# Fitting a minibinder to a charged surface with hydrophobic patches

A surface that mixes arginines and lysines with exposed leucines and isoleucines poses two problems at once. A binder has to cover the greasy side chains to shield them from water, yet any charge it buries along the way needs a new partner. Our target, a bacterial PTS EIIA type-2 domain-containing protein, presents such a surface.

Target sequence: MLLREFFAEDAIALDLTSQTKDDLLKELISLLKLDEKSEAMLYKMLKRRENLGSTGIGRGIAIPHCRSLVVNRLRVAFGRKTAGIDYKAIDDKPVQFFFLIVAPPLEVSNQYLPVLGKIAQFAKEEDVPKRLLEITTPQEFLKLIEEKGV

The starting design is an 89-residue minibinder that meets the target mainly through its second and third helices.

Starting sequence: SVDEEARELAKEARRILKALKGKPKKVLKKAYKKARKAMKKLVKEAEKAFKEALKKGTKKAFKKLARALNREDVGMKLVEEIEDMIEQQ

A model of the two together, with the target as the first chain:
Amino acid sequence: MLLREFFAEDAIALDLTSQTKDDLLKELISLLKLDEKSEAMLYKMLKRRENLGSTGIGRGIAIPHCRSLVVNRLRVAFGRKTAGIDYKAIDDKPVQFFFLIVAPPLEVSNQYLPVLGKIAQFAKEEDVPKRLLEITTPQEFLKLIEEKGV
Amino acid sequence: SVDEEARELAKEARRILKALKGKPKKVLKKAYKKARKAMKKLVKEAEKAFKEALKKGTKKAFKKLARALNREDVGMKLVEEIEDMIEQQ
């Protein structure tokens, strides 16, 4: 199972424009191309989770995540905001790179935790934040994912 | 296994929700407060597990993260479902 297989090219945004954490969550959700009602439900869940503790895990990376009935299969998106945004990350530094992960209930899919683990393994690589600033196309993002063997 | 633990946790959450179904709003609000408090602890444990996994990068550390995220996920579902029950009354 390769991590790149979970990313559609049109769910990779290299130029996020939102200025606040709340708007950025909405912008990330829009990459999944769900209907308006499903997006509102997903936003409510992700915001509730973020309010309990940021998913900004350090090194400029956040991994907003949840399970929801609004999807019938694991959905992922990647977003970059080069300037960074205040995301209340656990290291108190701005976040530039966002991995959104939405899974259906456990009874429907068991891929959630393996995919989260692969993203964390990718994020662990010391040169990844620098490399993520250098990519210019979704294809380059996918090539970087492959290069790191996840 | 991590997957077996996740399924057992989901079963327990379903049992709790079934026992709450149809209860007065006062009972549901008390259960909601308890679930939210437990949820904050689970989020903190997941944060610690993320930091450890990123620092160590070991198979053991990623398994610990997976278990913490399972508990977090079940806790969020419980909080959400109780809230929905309160709103539907």
């Amino acid at each position: 199972m390769l991590l790149r297989e979970f990313f559609a090219e049109d769910a990779i945004a290299l130029d996020l424009t939102s200025q606040t954490k709340d708007d950025l969550l909405k912008e990330l959700i829009s990459l999944l191309k769900l209907d308006e009602k499903s997006e509102a439900m997903l936003y409510k869940m992700l915001k509730r989770r973020e309010n309990l503790g940021s998913t900004g895990i350090g090194r400029g990376i956040a991994i907003p995540h949840c399970r929801s009935l609004v999807v019938n299969r694991l959905r992922v998106a990647f977003g970059r905001k080069t300037a960074g945004i205040d995301y209340k990350a656990i290291d108190d530094k701005p976040v530039q790179f966002f991995f959104l992960i939405v899974a259906p209930p456990l009874e429907v899919s068991n891929q959630y935790l393996p995919v989260l683990g692969k993203i964390a393994q990718f994020a662990k690589e010391e040169d990844v934040p620098k490399r993520l600033l250098e990519i210019t196309t979704p294809q380059e993002f996918l090539k970087l994912i492959e290069e790191k063997g996840v | 296994s991590v997957d077996e633990e996740a399924r057992e946790l989901a079963k327990e959450a379903r049992r709790i929700l079934k026992a709450l179904k149809g209860k007065p709003k006062k009972v549901l609000k008390k259960a909601y407060k308890k679930a939210r408090k437990a949820m904050k602890k689970l989020v903190k444990e997941a944060e610690k597990a993320f930091k450890e996994a990123l620092k160590k990068g070991t198979k053991k550390a990623f398994k610990k993260l997976a278990r913490a995220l399972n508990r977090e996920d079940v806790g969020m579902k419980l909080v959400e479902e109780i809230e929905d029950m309160i709103e539907q009354q």

All the structures and binding outcomes here are computed, not measured. Each variant is built on the best design so far, the current lead, and compared with it. Mutations always refer to the binder.

## 1. Variant R14Q/F50L

The R14Q/F50L variant is predicted to perform worse than the starting design. On binder helix 1, Arg14 forms a salt bridge with target Glu107, while neutral Gln14 finds no lasting partner. On helix 2, Leu50 still touches target Ile57 and Ile63, as the larger Phe50 does. Either the lost charge pair or the smaller hydrophobic surface could be responsible, and neither mutation is kept.

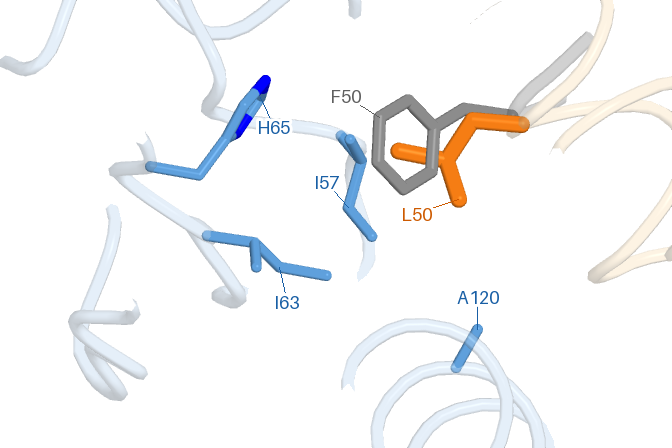
F50L beside target Ile57, Ile63, His65 and Ala120, with the old side chain in gray, the new one in orange and target residues in blue. Here and below, any dashes link polar atoms that lie close in one sampled model; only those that persist from model to model count as bonds in the text.

## 2. Variant E47K/D73L

The binder bearing E47K/D73L is expected to underperform the current lead by a wide margin. In the lead, Glu47 on helix 2 rests against target Ile90, and Asp73 on helix 3 pairs with target Arg67. The variant cannot be placed reliably, so its contacts are unknown. Removing two acids and adding a lysine may suit this arginine-rich site poorly.

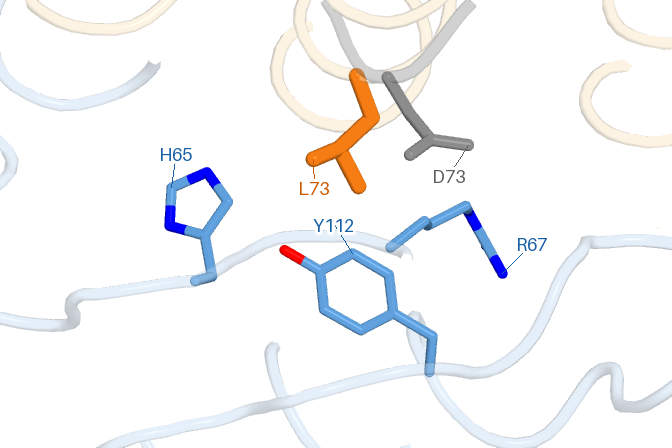
D73L with target His65, Arg67 and Tyr112.

## 3. Variant R7V/E47Q

In predicted binding, R7V/E47Q is a large improvement over the current lead. Arg7 on helix 1 only grazes target Leu106, and Val7 makes no stable contact. Gln47 keeps the contact with target Ile90 and adds a hydrogen bond to the backbone of target Ser54.

An amide can donate a hydrogen bond where a carboxylate cannot, which may explain the gain, although the two mutations are not tested separately. Binder Phe50 also reaches target Ala120. Both mutations carry forward into the new lead.

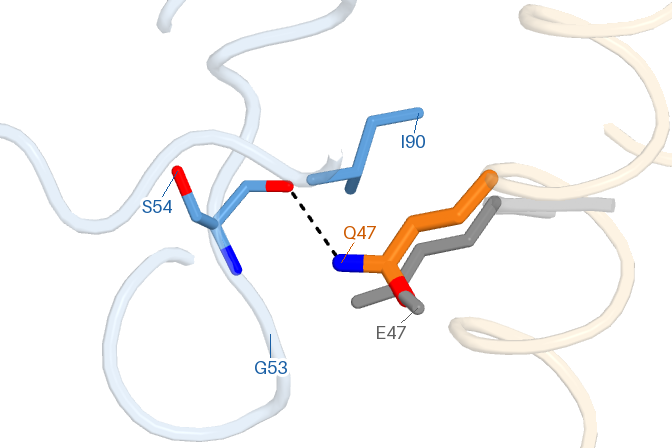
E47Q with target Gly53, Ser54 and Ile90.

## 4. Variant K40Q/L65V

The thing to know about K40Q/L65V is that it greatly weakens the modelled interaction. Gln40 on helix 2 lies against target Leu52, just as Lys40 does. On helix 3, the shorter Val65 loses leucine's light touch on target Ala120, and the salt bridge from binder Lys77 to target Glu107 disappears. These modest changes do not fully explain so large a drop.

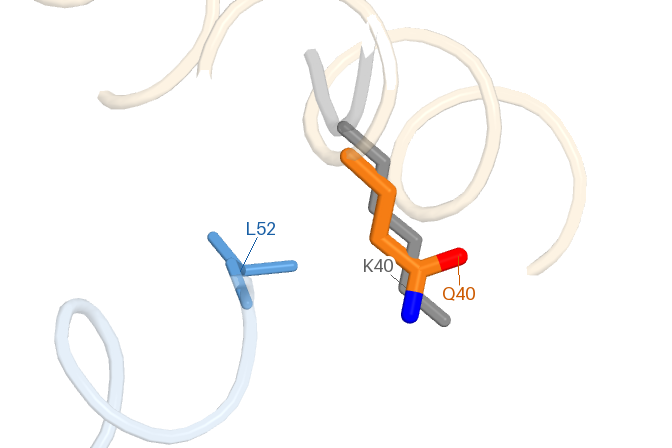
K40Q next to target Leu52.

## 5. Variant Y32F/F62Y

With Y32F/F62Y, computed target engagement is reduced relative to the current lead. Position 32 on helix 2 has no regular contact in either form. On helix 3, Phe62 lies across target Ala120, Gln121 and Lys124, and Tyr62 loses the last of these. The added hydroxyl may fit poorly, though an indirect effect of Y32F remains possible.

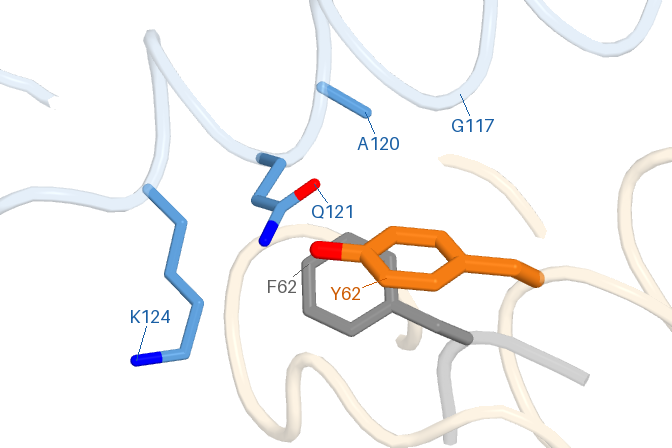
F62Y with target Gly117, Ala120, Gln121 and Lys124.

## 6. Variant F62D/E72D

The F62D/E72D variant is predicted to perform far worse than the current lead. Asp62 merely brushes target Gln121 and Lys124, giving up the ring's broad packing. Also on helix 3, Asp72 retains glutamate's salt bridge to target Arg49, but loses the packing against it and the hydrogen bond to target His65. With the charge at 72 preserved, lost reach and lost hydrophobic surface are both plausible causes.

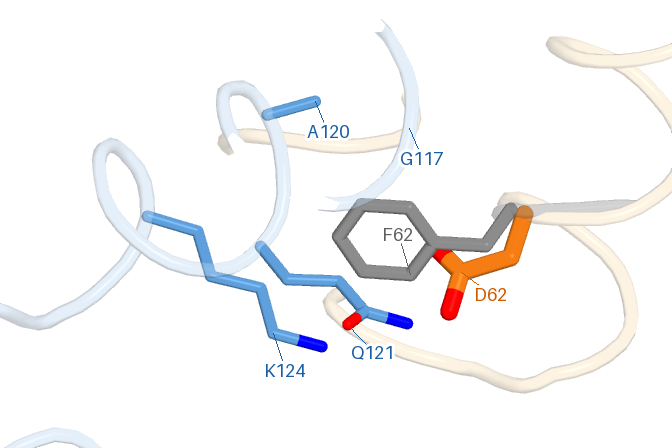
F62D with target Gly117, Ala120, Gln121 and Lys124.

## 7. Variant Q47N/L54K

The binder bearing Q47N/L54K falls far short of the current lead in the predictions. Asn47 keeps the hydrogen bond to target Ser54 and adds one to Arg49, but leaves Ile90. On helix 2, Leu54 nestles among target Ile57, Ala123 and Lys124. Lys54 loses Ile57 and brings a positive charge close to target Arg59, so repulsion probably adds to the cost.

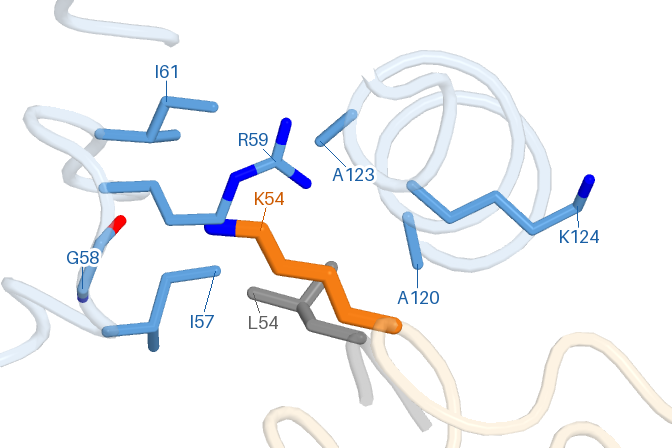
L54K among target Ile57, Arg59, Ala123 and Lys124.

## 8. Variant E72R/E80R

In predicted binding, E72R/E80R is a large step backward. On the lead's helix 3, Glu72 engages target Arg49 and His65, while Glu80 lies against target Met45 and Arg48. No dependable binding arrangement emerges for the variant. Each mutation puts an arginine where an acid faced a target arginine, making charge repulsion a likely explanation.

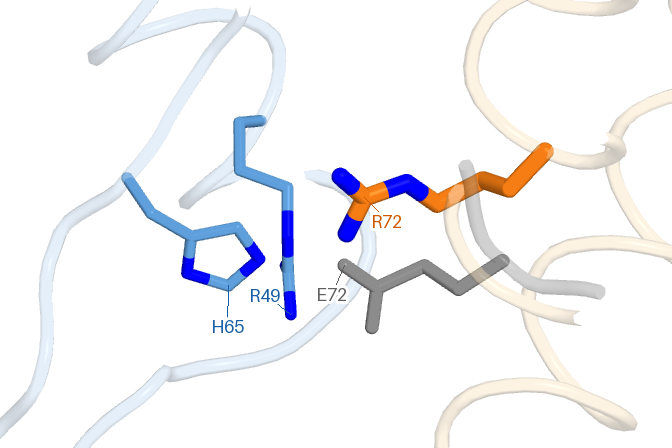
E72R with target Arg49 and His65.

## 9. Variant F50I/D73H

F50I/D73H sharply weakens the computed interaction. Binder Phe50 spans target Ile57, Ile63 and Ala120, whereas Ile50 reaches only Ile57. His73 stays against target Arg67 but lacks aspartate's salt bridge and its contact with target Tyr112. The whole binder shifts as well, perhaps because both contacting helices lose some support at once.

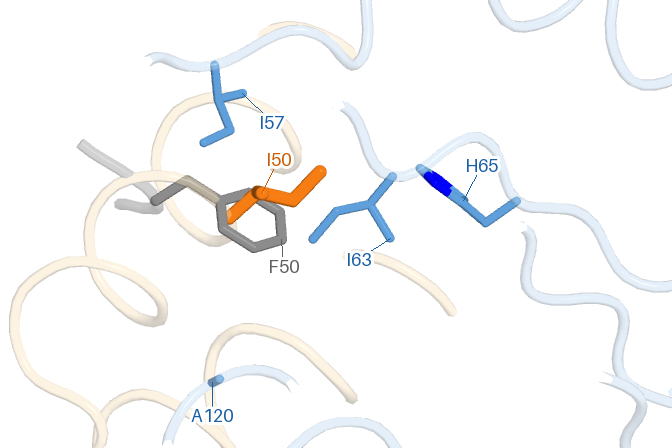
F50I with target Ile57, Ile63, His65 and Ala120.

## 10. Variant Q47H/D73L

With Q47H/D73L, modelled engagement is far below that of the current lead. His47 preserves glutamine's contacts with target Ser54 and Ile90. Leu73 touches target His65, Cys66, Arg67 and Tyr112, but cannot form aspartate's salt bridge. Meanwhile, binder Val43, Phe50 and Leu54 each lose some packing, which suggests that wider contact at one position can come with a poorer fit overall.

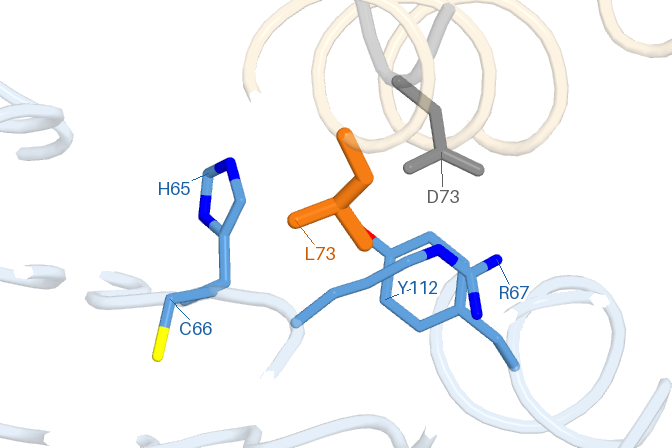
D73L with target His65, Cys66, Arg67 and Tyr112.

## 11. Variant F62Q/D73L

The F62Q/D73L variant is expected to perform worse than the current lead. In place of the well-packed phenylalanine, Gln62 only skims target Gly117 and Gln121. Leu73 remains against target Arg67 and Tyr112 without the charge pairing. Either loss could matter, and the contacts do not show why the penalty is milder than in the previous variant.

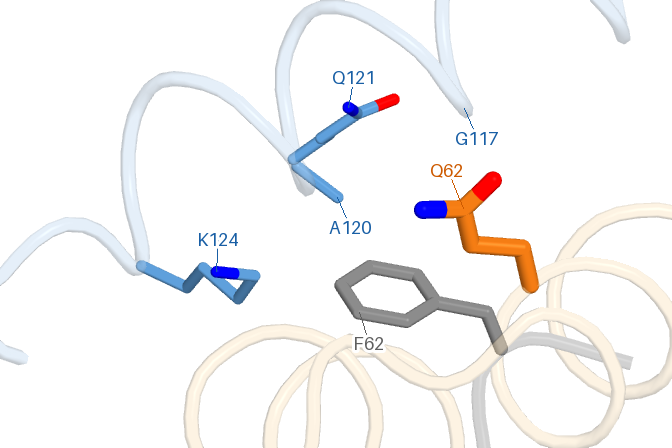
F62Q with target Gly117, Ala120, Gln121 and Lys124.

## 12. Variant G57K/E87W

The binder bearing G57K/E87W is predicted to underperform the current lead severely. Lys57, in the loop between helices 2 and 3, leans on target Lys124, which glycine hardly reaches. On helix 3, Trp87 gives up glutamate's salt bridge to target Lys44 and finds nothing in exchange. That loss may be compounded by replacing glycine, which allows turn conformations that strain other residues.

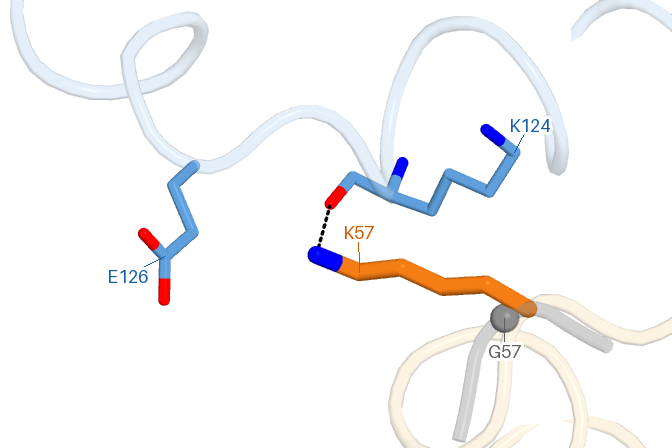
G57K near target Lys124 and Glu126.

## 13. Variant M39A/E80Y

In computed binding, M39A/E80Y is an improvement over the current lead. Ala39 on helix 2 retains only a trace of methionine's contact with target Leu52. Tyr80 gives up glutamate's contact with target Arg48, but stays against target Met45 and adds a hydrogen bond to its backbone.

That bond is an appealing explanation, though trimming position 39 might also help helix 2 settle, since binder Gln47 now touches target Gly53. Both mutations join the lead.

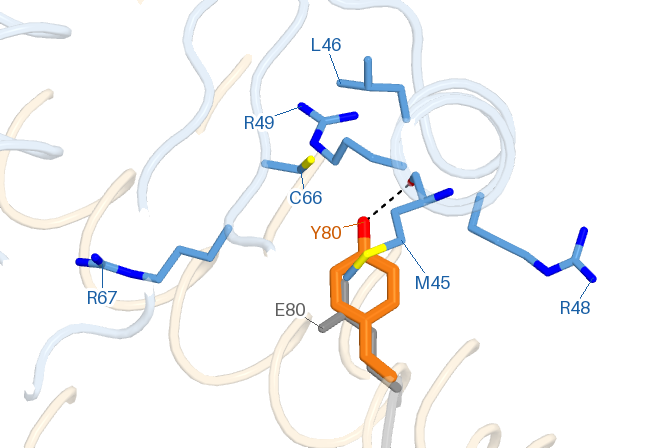
E80Y with target Met45, Leu46, Arg48 and Arg49.

## 14. Variant V43Y/L54V

V43Y/L54V greatly weakens the predicted interaction. On helix 2, Val43 fits against target Arg49, Leu52 and Gly53. The bulkier Tyr43 leaves Leu52 and bonds to the backbone of target Ser54, while binder Gln47 loses its own bond there. Val54 falls away from target Ile57 and Ala123 and scarcely meets Lys124. One side chain seems too large and the other too short.

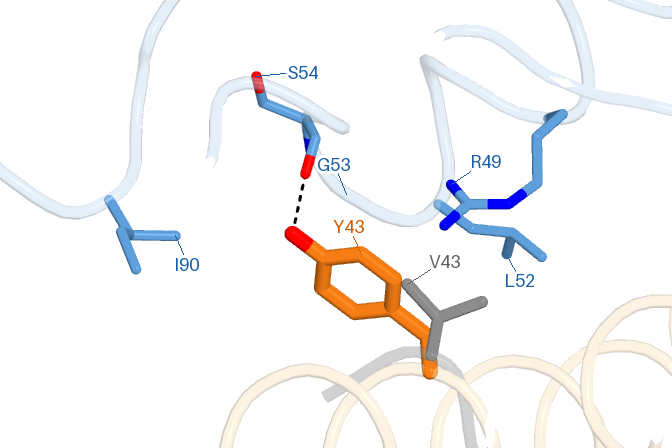
V43Y with target Arg49, Leu52, Gly53 and Ser54.

## 15. Variant K40F/V43N

With K40F/V43N, computed engagement drops far below the current lead's. Binder Lys40 and Val43 both help cover target Leu52 in the lead, but the variant's placement is too uncertain to describe new contacts. Polar asparagine may be costly to bury where valine sat, and the ring at 40 could add trouble of its own.

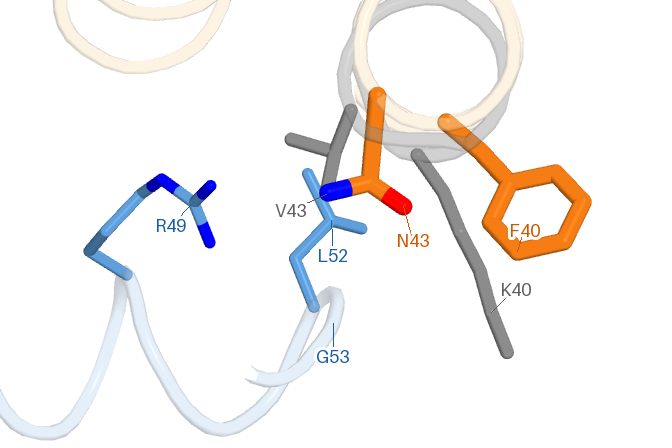
V43N and K40F with target Arg49, Leu52 and Gly53.

## 16. Variant F62K/E72W

The F62K/E72W variant is predicted to perform far worse than the current lead. Lys62 exchanges the ring's packing for a hydrogen bond to target Gln121. Trp72 lies against target Arg49, Thr55 and His65, without glutamate's salt bridge or hydrogen bond. The chemistry appears reversed, with a charge on a hydrophobic patch and a large ring on a polar one.

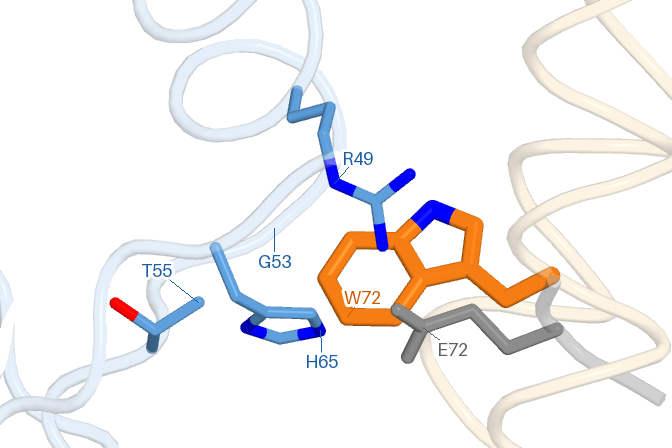
E72W with target Arg49, Gly53, Thr55 and His65.

## 17. Variant L54Y/D73W

The binder bearing L54Y/D73W is expected to perform much like the current lead, which stays in place. Tyr54 keeps leucine's contacts and also reaches target Arg59. Trp73 rests on target Arg67, losing the salt bridge and the contact with target Tyr112. The acid at 73 therefore seems replaceable in this setting, although a gain from one mutation could be hiding a loss from the other.

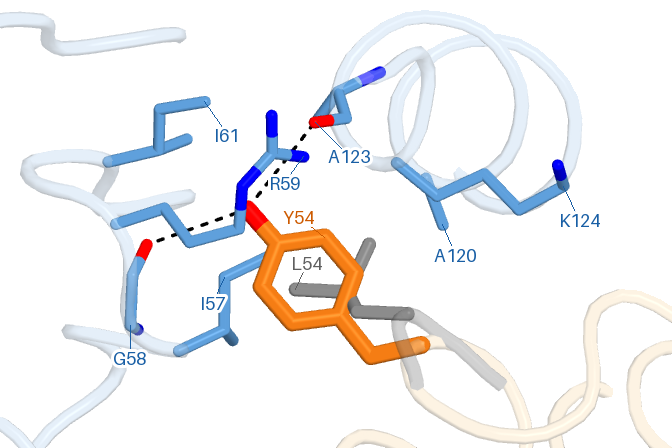
L54Y among target Ile57, Arg59, Ala123 and Lys124.

## 18. Variant Y32E/V43T

In predicted binding, Y32E/V43T is a large step backward. Binder Tyr32 only glances off target Arg48, while Val43 sits against target Arg49, Leu52 and Gly53. The variant has no trustworthy placement. Threonine is nearly valine's shape, so its hydroxyl may be unwelcome here, but glutamate at 32 could also disturb the binder itself.

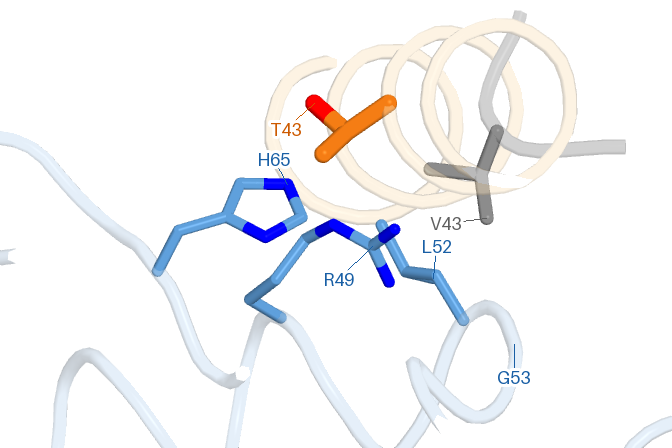
V43T, laid onto the earlier design's pose, with target Arg49, Leu52, Gly53 and His65.

## The resulting design

The best design is variant 13, which carries R7V/M39A/E47Q/E80Y. It is predicted to bind far better than the starting design, and its interface is modelled with confidence.

Final sequence: SVDEEAVELAKEARRILKALKGKPKKVLKKAYKKARKAAKKLVKEAQKAFKEALKKGTKKAFKKLARALNREDVGMKLVYEIEDMIEQQ

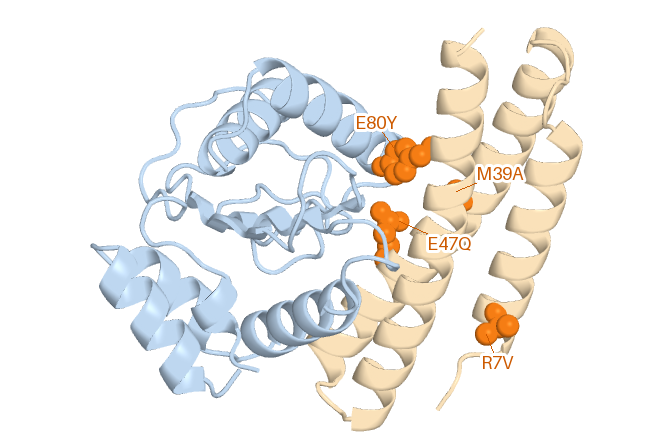
The whole final complex, with the target in pale blue, the binder in pale orange and side chains that differ from the start as orange spheres.

## What this target wants from a binder

The predictions favor hydrophobic packing supported by well-placed polar groups. Because every variant changes two residues, the preferences at individual positions remain inferences.

The packing comes from compact, nonpolar Val43 against target Leu52 and Gly53, and from Phe50 over target Ile57, Ile63 and Ala120. Binder Phe62 covers target Ala120, Gln121 and Lys124. Binder position 54 appears to need an uncharged side chain long enough to reach target Ile57, such as leucine or perhaps tyrosine.

Along helix 3, the favored design answers positive charges with acids. Binder Glu72 reaches target Arg49 and His65, while binder Asp73, Glu83 and Glu87 pair with target Arg67, Arg48 and Lys44, respectively, though tryptophan at 73 is tolerated alongside Tyr54. Acids are not needed everywhere: both predicted gains include swapping a glutamate for a neutral residue, Gln47 or Tyr80, that hydrogen-bonds to the target's backbone.

The predictions argue against adding positive charges opposite the target's arginines, shrinking the hydrophobic side chains at 50 and 54, putting polar groups at 43 or 62, and shortening or removing the acid at 72.